The target is an IclR helix-turn-helix domain-containing protein.

Target sequence: MSTETPDPLVRMAITPVLRAAAQRGACITYRDLASEAGIEAPHSIHRTTLALEAMMRDDHAAGRPLLAALAISKRGIPAPGFFQLLRELGRYDGPDEGAEAERHHARELDAALAHWGQPDA

Starting nanobody, numbered sequentially rather than by an antibody scheme: EVQLVESGGRLVRTGGSLRLSCAASGSTFSINVIGWFRQAPGKEREVVALILIRSGLTWHADFVKGRFTISRDNAKNTVYLQMNSLKPEDTAVYYCAARLSGKPGDYWGQGTQVTVSS

The predicted pose of the binder on its target:
């Protein structure tokens, strides 16, 4: 059933896009992620964010680095929702923005690139 | 409109192989994602594999990785699921689904039964 939960294809389609970005060693913006994963307007960024949050919970529960750390705004950092979920998961206890947030994102990103950048990850 | 028709499901022995087909017809030019799902009796439907039409990128669920491969025949608007090393737990109705650009929701086929016996 559809609108209260993400469509199954949309929910999973961000994974191959993010893994390809990790193998290139690069982040991807929310806009480009949505476009490459086929997540269409209206509300494409919101729907992309919901899928990223589900992915974060899955990776966290499995003890894996967070593949979602590769998704960033055009300003080069994740949206506030990323940090809000990190706090919920017990991975971070600082603010949604600023130098502390940027340093923590860099640590999550480094771990994600190291793990997911492997061909078999 | 788009119509999806699955075919190829049948009874096979453990260790056997099967290829499922998902034939798309109608206004297919706007399909941007096709995926395979499965549903066993009493269980929730789960995603098995998907392919992004534009980029050709694929994804496979961990429980089928190395055994199943999604692929595509551009000439026939057909997506395949090659299923090798089949196990009894692969028994399910297999569905294909498509996401179209500019349209909400996914389009679903009717399903094809796969039964793996010992």
């Amino acid at each position: 059933m559809s609108t209260e939960t993400p469509d199954p294809l949309v929910r999973m389609a961000i994974t191959p896009v993010l893994r390809a970005a990790a193998q290139r060693g690069a982040c991807i913006t929310y806009r480009d992620l949505a476009s490459e994963a086929g997540i269409e307007a209206p509300h494409s960024i919101h729907r992309t964010t919901l899928a990223l949050e589900a992915m974060m919970r899955d990776d966290h529960a499995a003890g894996r680095p967070l593949l979602a750390a590769l998704a960033i705004s055009k300003r080069g950092i994740p949206a506030p929702g990323f940090f809000q979920l990190l706090r919920e998961l017990g991975r971070y206890d600082g603010p949604d923005e600023g130098a502390e947030a940027e340093r923590h994102h860099a640590r999550e990103l480094d771990a994600a690139l190291a793990h997911w950048g492997q061909p078999d990850a | 409109e788009v119509q999806l028709v699955e075919s190829g499901g049948r009874l096979v022995r453990t260790g056997g192989s099967l290829r499922l087909s998902c034939a798309a017809s109608g206004s297919t030019f706007s399909i941007n994602v096709i995926g395979w799902f499965r549903q066993a009796p009493g269980k929730e439907r789960e995603v098995v594999a998907l392919i992004l039409i534009r980029s050709g990128l694929t994804w496979h669920a961990d429980f089928v990785k190395g055994r199943f491969t999604i692929s595509r025949d551009n000439a026939k608007n057909t997506v395949y699921l090659q299923m090798n090393s089949l196990k009894p737990e692969d028994t399910a109705v297999y569905y294909c689904a498509a996401r179209l650009s500019g349209k909400p929701g996914d389009y679903w086929g009717q399903g094809t039964q796969v039964t793996v016996s010992s």

Every structure and every effect on binding described here is computed, not measured in an experiment.

The first mutant, D106W in the binder's CDR3, is predicted to be severely damaging relative to the starting design. The aspartate lies against target D7 and L9, and with tryptophan the model cannot place the binder reliably. Although the mutation removes a negative charge beside D7, the large ring may not fit there. The starting design remains the baseline.

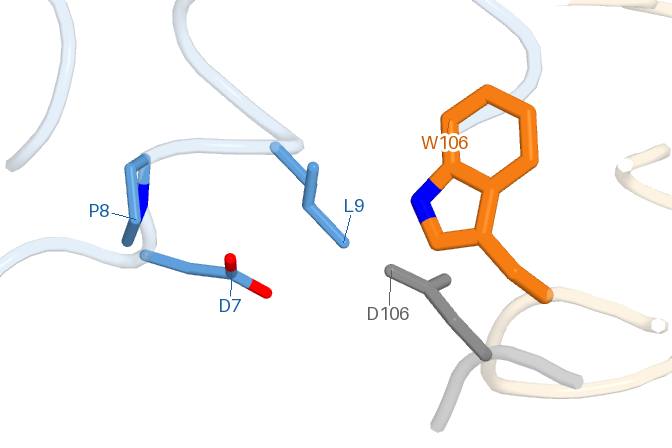
D106W beside target D7, P8 and L9, with the old side chain gray, the new one orange and target residues blue. Each close-up shows one of several predicted models, with close polar atoms joined by dashes; some don't hold up in repeat predictions, and the text doesn't count them.

Pairing G35R in CDR1 with W59L in CDR2 makes the nanobody far less likely to bind, by the model. In the baseline, binder G35 just reaches target L9, while W59 covers M12, T15 and P16 on a target helix. The mutant has no dependable bound arrangement, which could reflect crowding by arginine, the loss of the broad aromatic surface, or both.

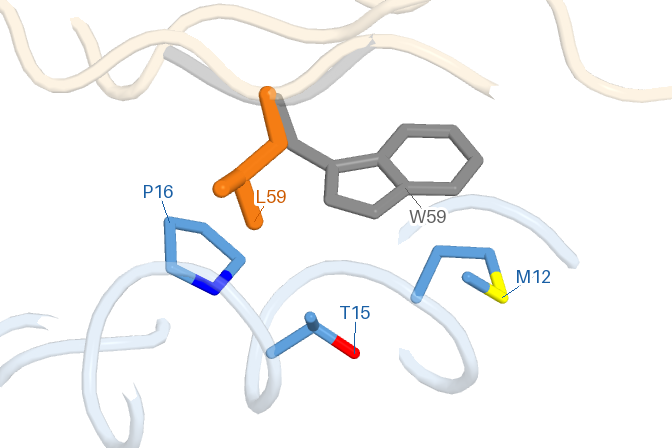
W59L overlaid on the earlier design's pose, with target M12, T15 and P16.

S101D, in CDR3, is predicted to boost binding and becomes part of the baseline. Serine only grazes target E40, whereas aspartate rests against it, bringing two negative charges together. Binder R99 also gains contact with target L9 as binder V33 loses it. The charge pairing does not explain the gain, though a shift of the loop might.

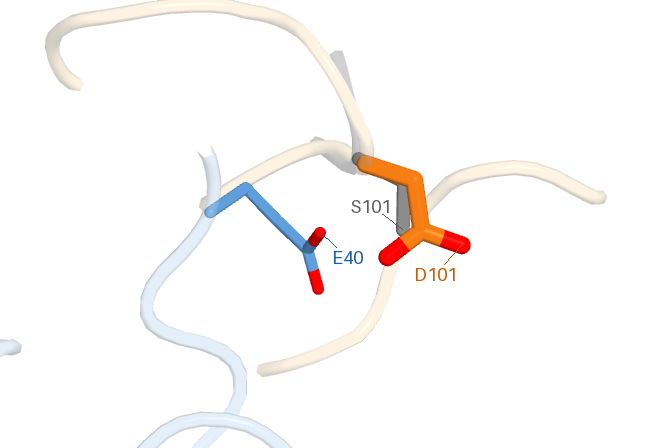
S101D next to target E40.

The neighbouring mutation G102A scores far below this new baseline. Glycine brushes target E40 and A41, but alanine keeps no consistent contact, and binder L50 and R99 lose their packing against target L9 and V10, respectively. CDR3 may need a backbone shape that glycine adopts more easily.

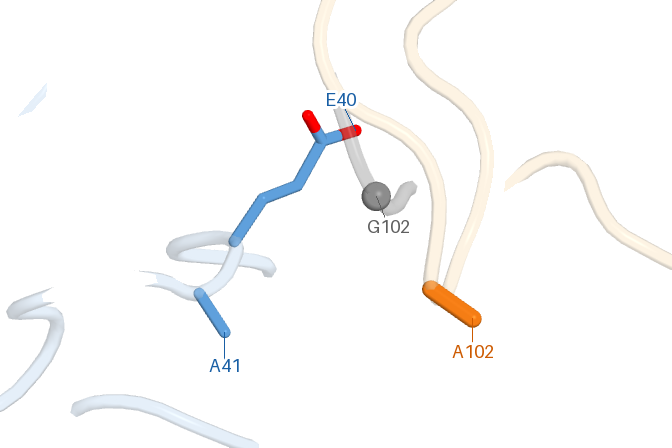
G102A with target E40 and A41.

In CDR1, N32R is predicted to be tolerated, leaving binding about the same. Arginine keeps the asparagine's contact with target G38 and adds a hydrogen bond to the backbone of target S35 and a salt bridge to E40. The cost of ordering and desolvating a long charged side chain may offset these additions. The baseline keeps N32.

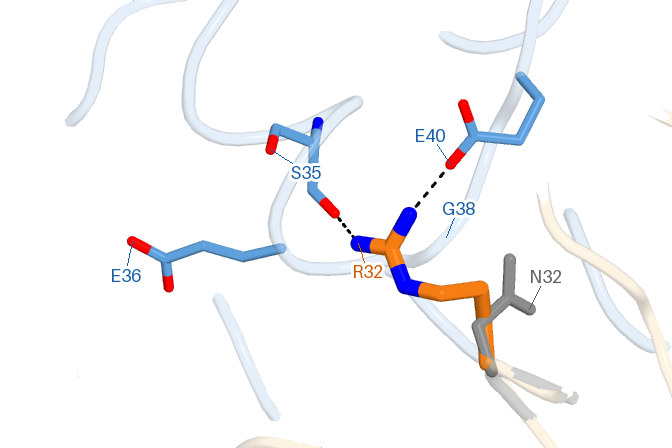
N32R among target S35, E36, G38 and E40.

The CDR3 mutant L100D is expected to be a much weaker binder. Leucine lies at the fringe of target E40, and aspartate makes no lasting contact. Binder L50 also comes away from target L9 and A13, while binder L52 picks up A13. Another acid beside binder D101 and near target E40 may push the loop out of position.

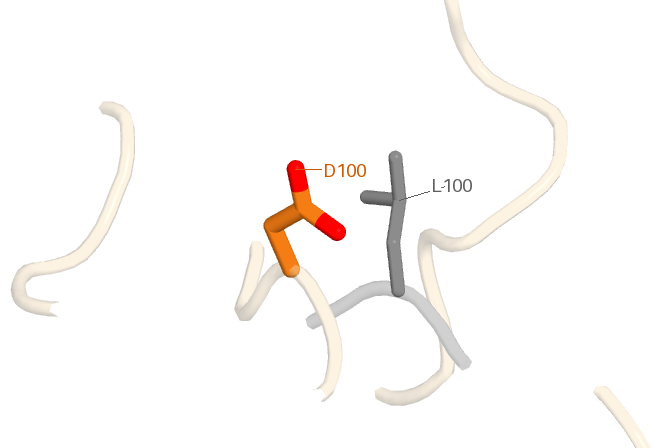
L100D, with no target residue close enough to be drawn.

A97Y, at the base of CDR3, is predicted to diminish binding sharply. The small alanine is only just in contact with target L9, and the tyrosine mutant yields no trustworthy complex. There is probably too little room for a ring where L9 meets the binder.

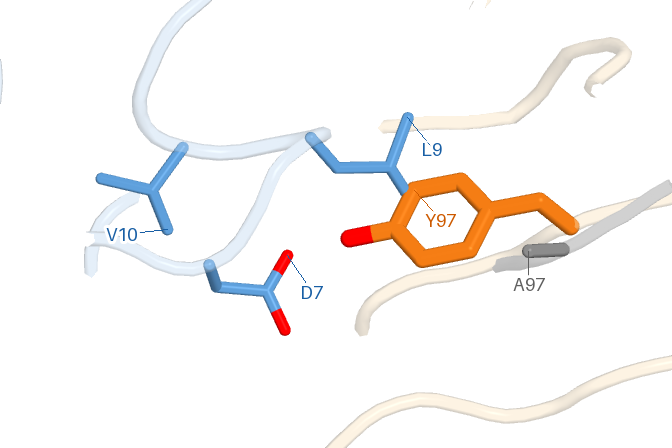
A97Y overlaid on the earlier design's pose, with target D7, L9 and V10.

One position along, A98I also scores far below the baseline. Alanine skims target L9, yet the larger isoleucine finds no stable contact. Binder F37, L50 and R99 lose their packing on target P8, L9 and V10, respectively, suggesting that the branched side chain disturbs how this whole stretch of helix is seated.

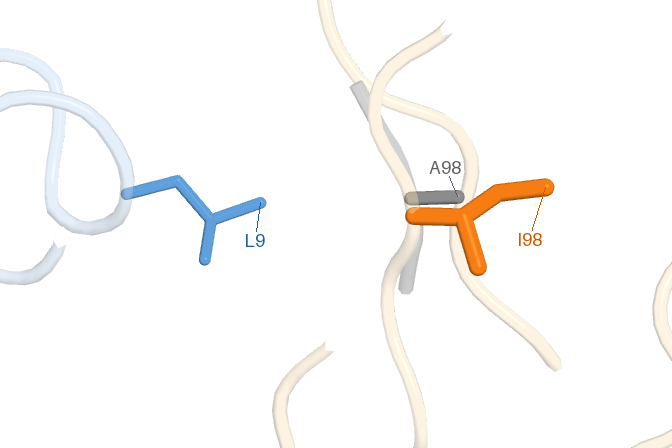
A98I near target L9.

With L57T in CDR2, the nanobody is much less likely to bind, by the model. Leucine spans a nonpolar patch formed by target P16, V17 and A20, and the mutant cannot be placed with confidence. Threonine is probably too short and too polar to cover that patch.

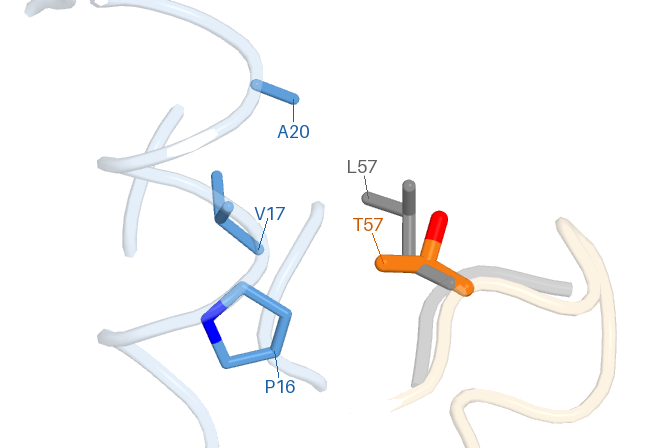
L57T overlaid on the earlier design's pose, with target P16, V17 and A20.

L50W, also in CDR2, is predicted to be highly damaging. Leucine nestles among target L9, M12 and A13, while tryptophan leaves the binding mode unresolved. Both are hydrophobic, so size and shape are the likely problem at a site that leucine already fills.

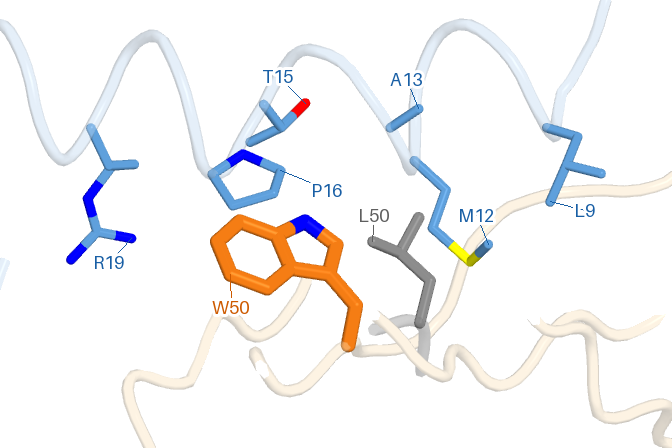
L50W with target L9, M12, A13, T15, P16 and R19.

Back in CDR3, D101N is expected to give a weaker binder. Asparagine still lies against target E40 and removes the like-charge pairing, but binder L50 loses contact with target L9. Aspartate thus scores above both serine and asparagine here, perhaps through an effect on loop shape, since the direct contacts do not account for it.

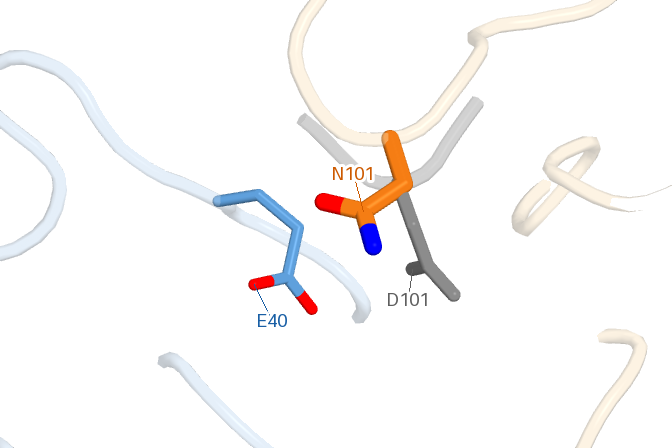
D101N beside target E40.

D106T is predicted to be advantageous, and it joins S101D in the baseline. The CDR3 aspartate holds a negative charge close to target D7, whereas threonine forms a hydrogen bond to it. Trading repulsion for a polar bond plausibly outweighs the lost contact between binder V47 and target M12. Unlike tryptophan, threonine removes the charge while staying compact.

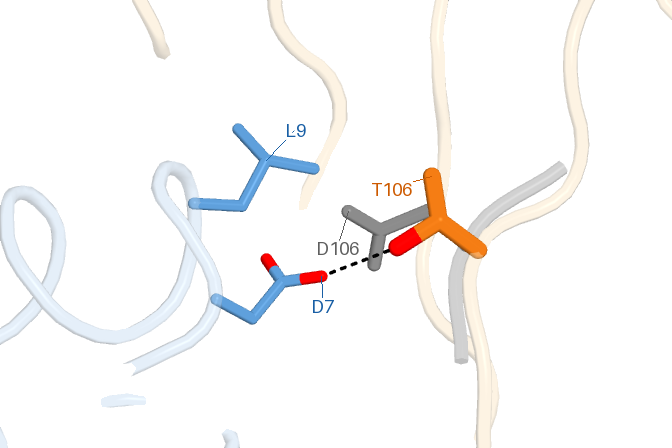
D106T with target D7 and L9.

The double mutant carrying L57W in CDR2 and R99Y in CDR3 scores far below the updated baseline. Before mutation, L57 rests on target P16 and V17, and R99 forms salt bridges to target D7 and E40 while lying along L9 and V10, albeit near the positive R47. Afterwards no reliable complex emerges. Tyrosine cannot replace the salt bridges and tryptophan may crowd the helix, but their effects cannot be separated.

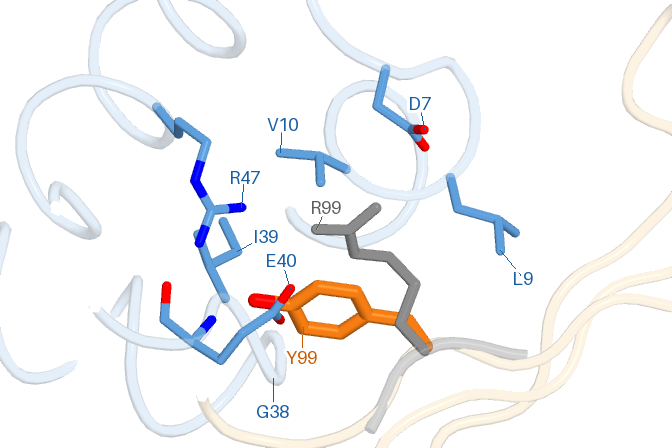
R99Y overlaid on the earlier design's pose, with target residues including D7, L9, V10, E40 and R47.

Together, N32R and T106Y are predicted to diminish binding greatly. In the baseline, binder N32 hydrogen-bonds to the backbone of target G38, and binder T106 to target D7, while the mutant's placement is uncertain. Because N32R alone is tolerated on the earlier baseline, suspicion falls on tyrosine, in keeping with the result for tryptophan at 106.

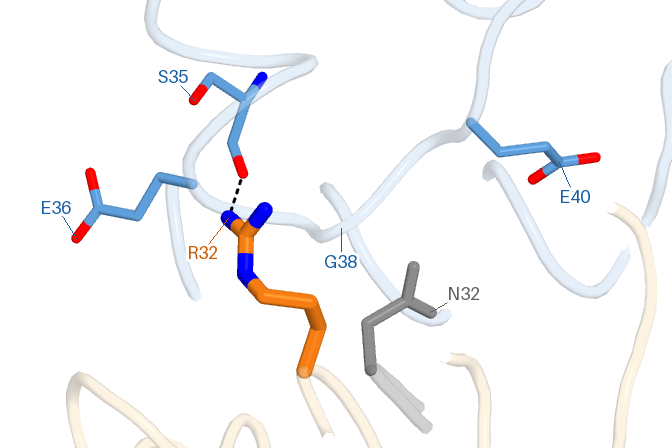
N32R with target S35, E36, G38 and E40.

The CDR2 mutation W59V makes binding far less likely, by the model. Valine retains target M12 and P16 but does not reach T15. Binder N32 loses its hydrogen bond to target G38, and binder F37 and L52 part from target P8 and A37. New contacts from binder V47 to target M12 and binder R54 to target S35 do not compensate. The broad indole ring seems to help set the position of the whole binder.

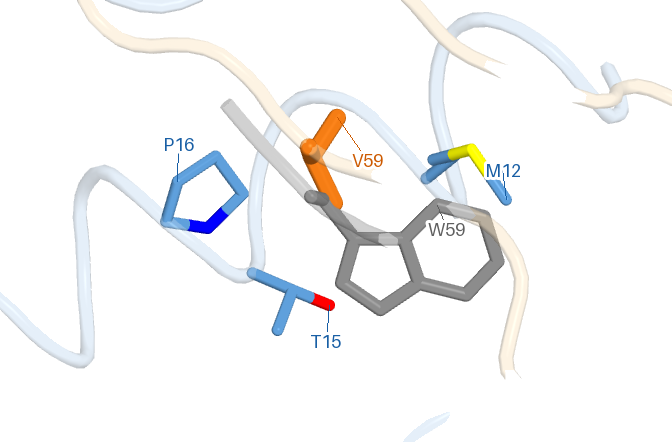
W59V against target M12, T15 and P16.

Combining L52D and W59Y, both in CDR2, is predicted to be very damaging. The original leucine touches target A37 and the tryptophan covers target M12, T15 and P16, but the mutant has no convincing bound pose. A charge at a nonpolar contact or a smaller ring could be responsible, so this does not settle whether tyrosine alone would serve at 59.

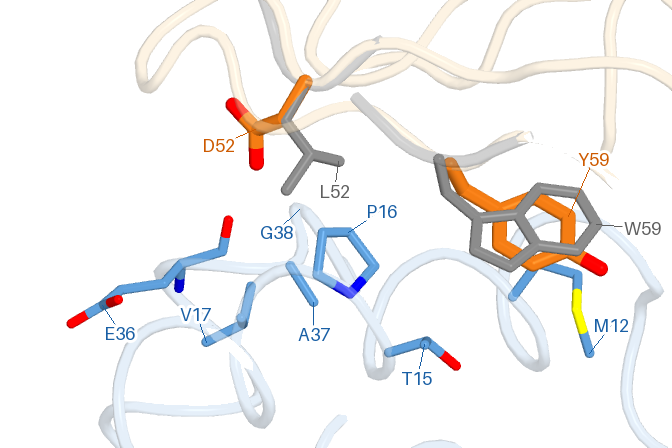
W59Y and L52D overlaid on the earlier design's pose, with target residues including M12, T15, P16 and A37.

A mutant with W59T in CDR2 and K103N in CDR3 is expected to be a far weaker binder. Threonine, like valine, keeps target M12 and P16 and loses T15, while position 103 stays marginal to target E40. Binder G102 gains a backbone hydrogen bond to E40 and binder P104 meets target P42. However, the hydrogen bonds from binder N32 and T106 disappear, as does the contact of binder R99 with target V10. The resemblance to W59V makes the missing tryptophan the likelier cause, without isolating it.

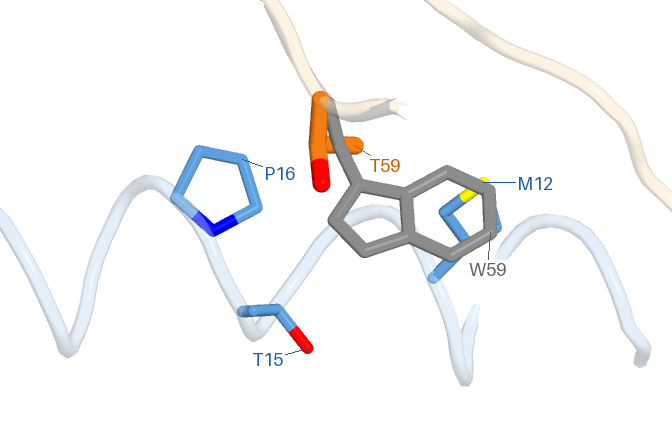
W59T with target M12, T15 and P16.

N32R in CDR1 with L100H in CDR3 is predicted to boost binding, and both mutations are kept. Arginine stays against target G38, but hydrogen-bonds to the backbone of S35 instead of G38. Histidine, like leucine, hardly reaches target E40. Further along CDR3, binder P104 now rests on target P42 and the backbone of binder G105 bonds to E40, so the gain may come from a better-seated loop. N32R alone is neutral on an earlier baseline and L100H is untested alone, so the credit belongs to the pair.

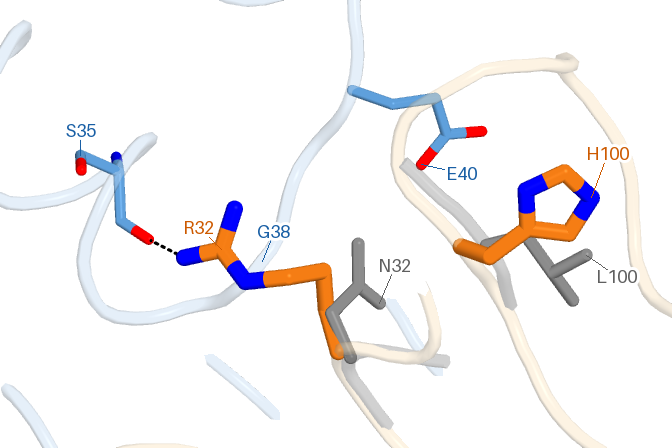
N32R and L100H with target S35, G38 and E40.

This mutant is the best design overall. It carries N32R, L100H, S101D and D106T, has a confidently modelled interface, and is expected to be a much stronger binder than the starting nanobody.

Final sequence: EVQLVESGGRLVRTGGSLRLSCAASGSTFSIRVIGWFRQAPGKEREVVALILIRSGLTWHADFVKGRFTISRDNAKNTVYLQMNSLKPEDTAVYYCAARHDGKPGTYWGQGTQVTVSS

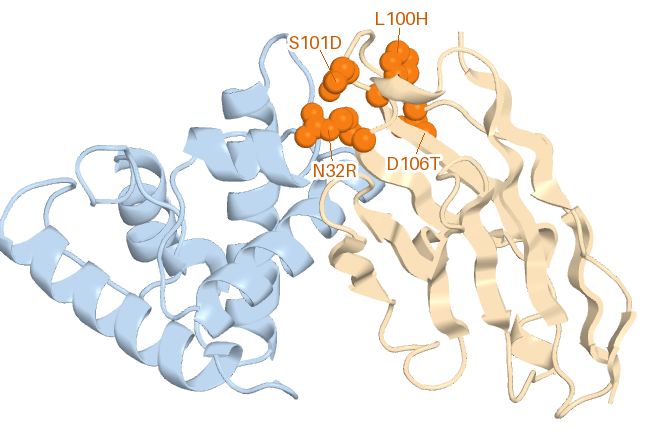
The whole final complex, with the target pale blue, the binder pale orange and side chains that differ from the start as orange spheres.

The predictions favor a binder that covers the target helix from P8 to A20 with closely fitted hydrophobic side chains. Framework F37 meets target P8 and L9, binder L50 sits among L9, M12 and A13, and binder L52 links A13 to A37. Further along, binder L57 covers target P16, V17 and A20, and binder W59 spans M12, T15 and P16. Leucine is preferred at 50 and 57 and tryptophan at 59, with every mutant that replaces one of them scoring far below its baseline.

Around that core, the predictions favor polar partners for the target's acids and exposed backbone: arginine at binder 99 for target D7 and E40, and a compact, neutral hydrogen-bonding residue such as threonine at 106 for D7. They also favor binder R32, reaching the backbone of target S35, in combination with H100, along with aspartate at 101 and glycine at 102, possibly for the shape of CDR3. The changes to avoid are added bulk at binder 50, 97 and 98 near target L9, aromatic rings at 106, an acid at 100, and smaller side chains at 57 or 59.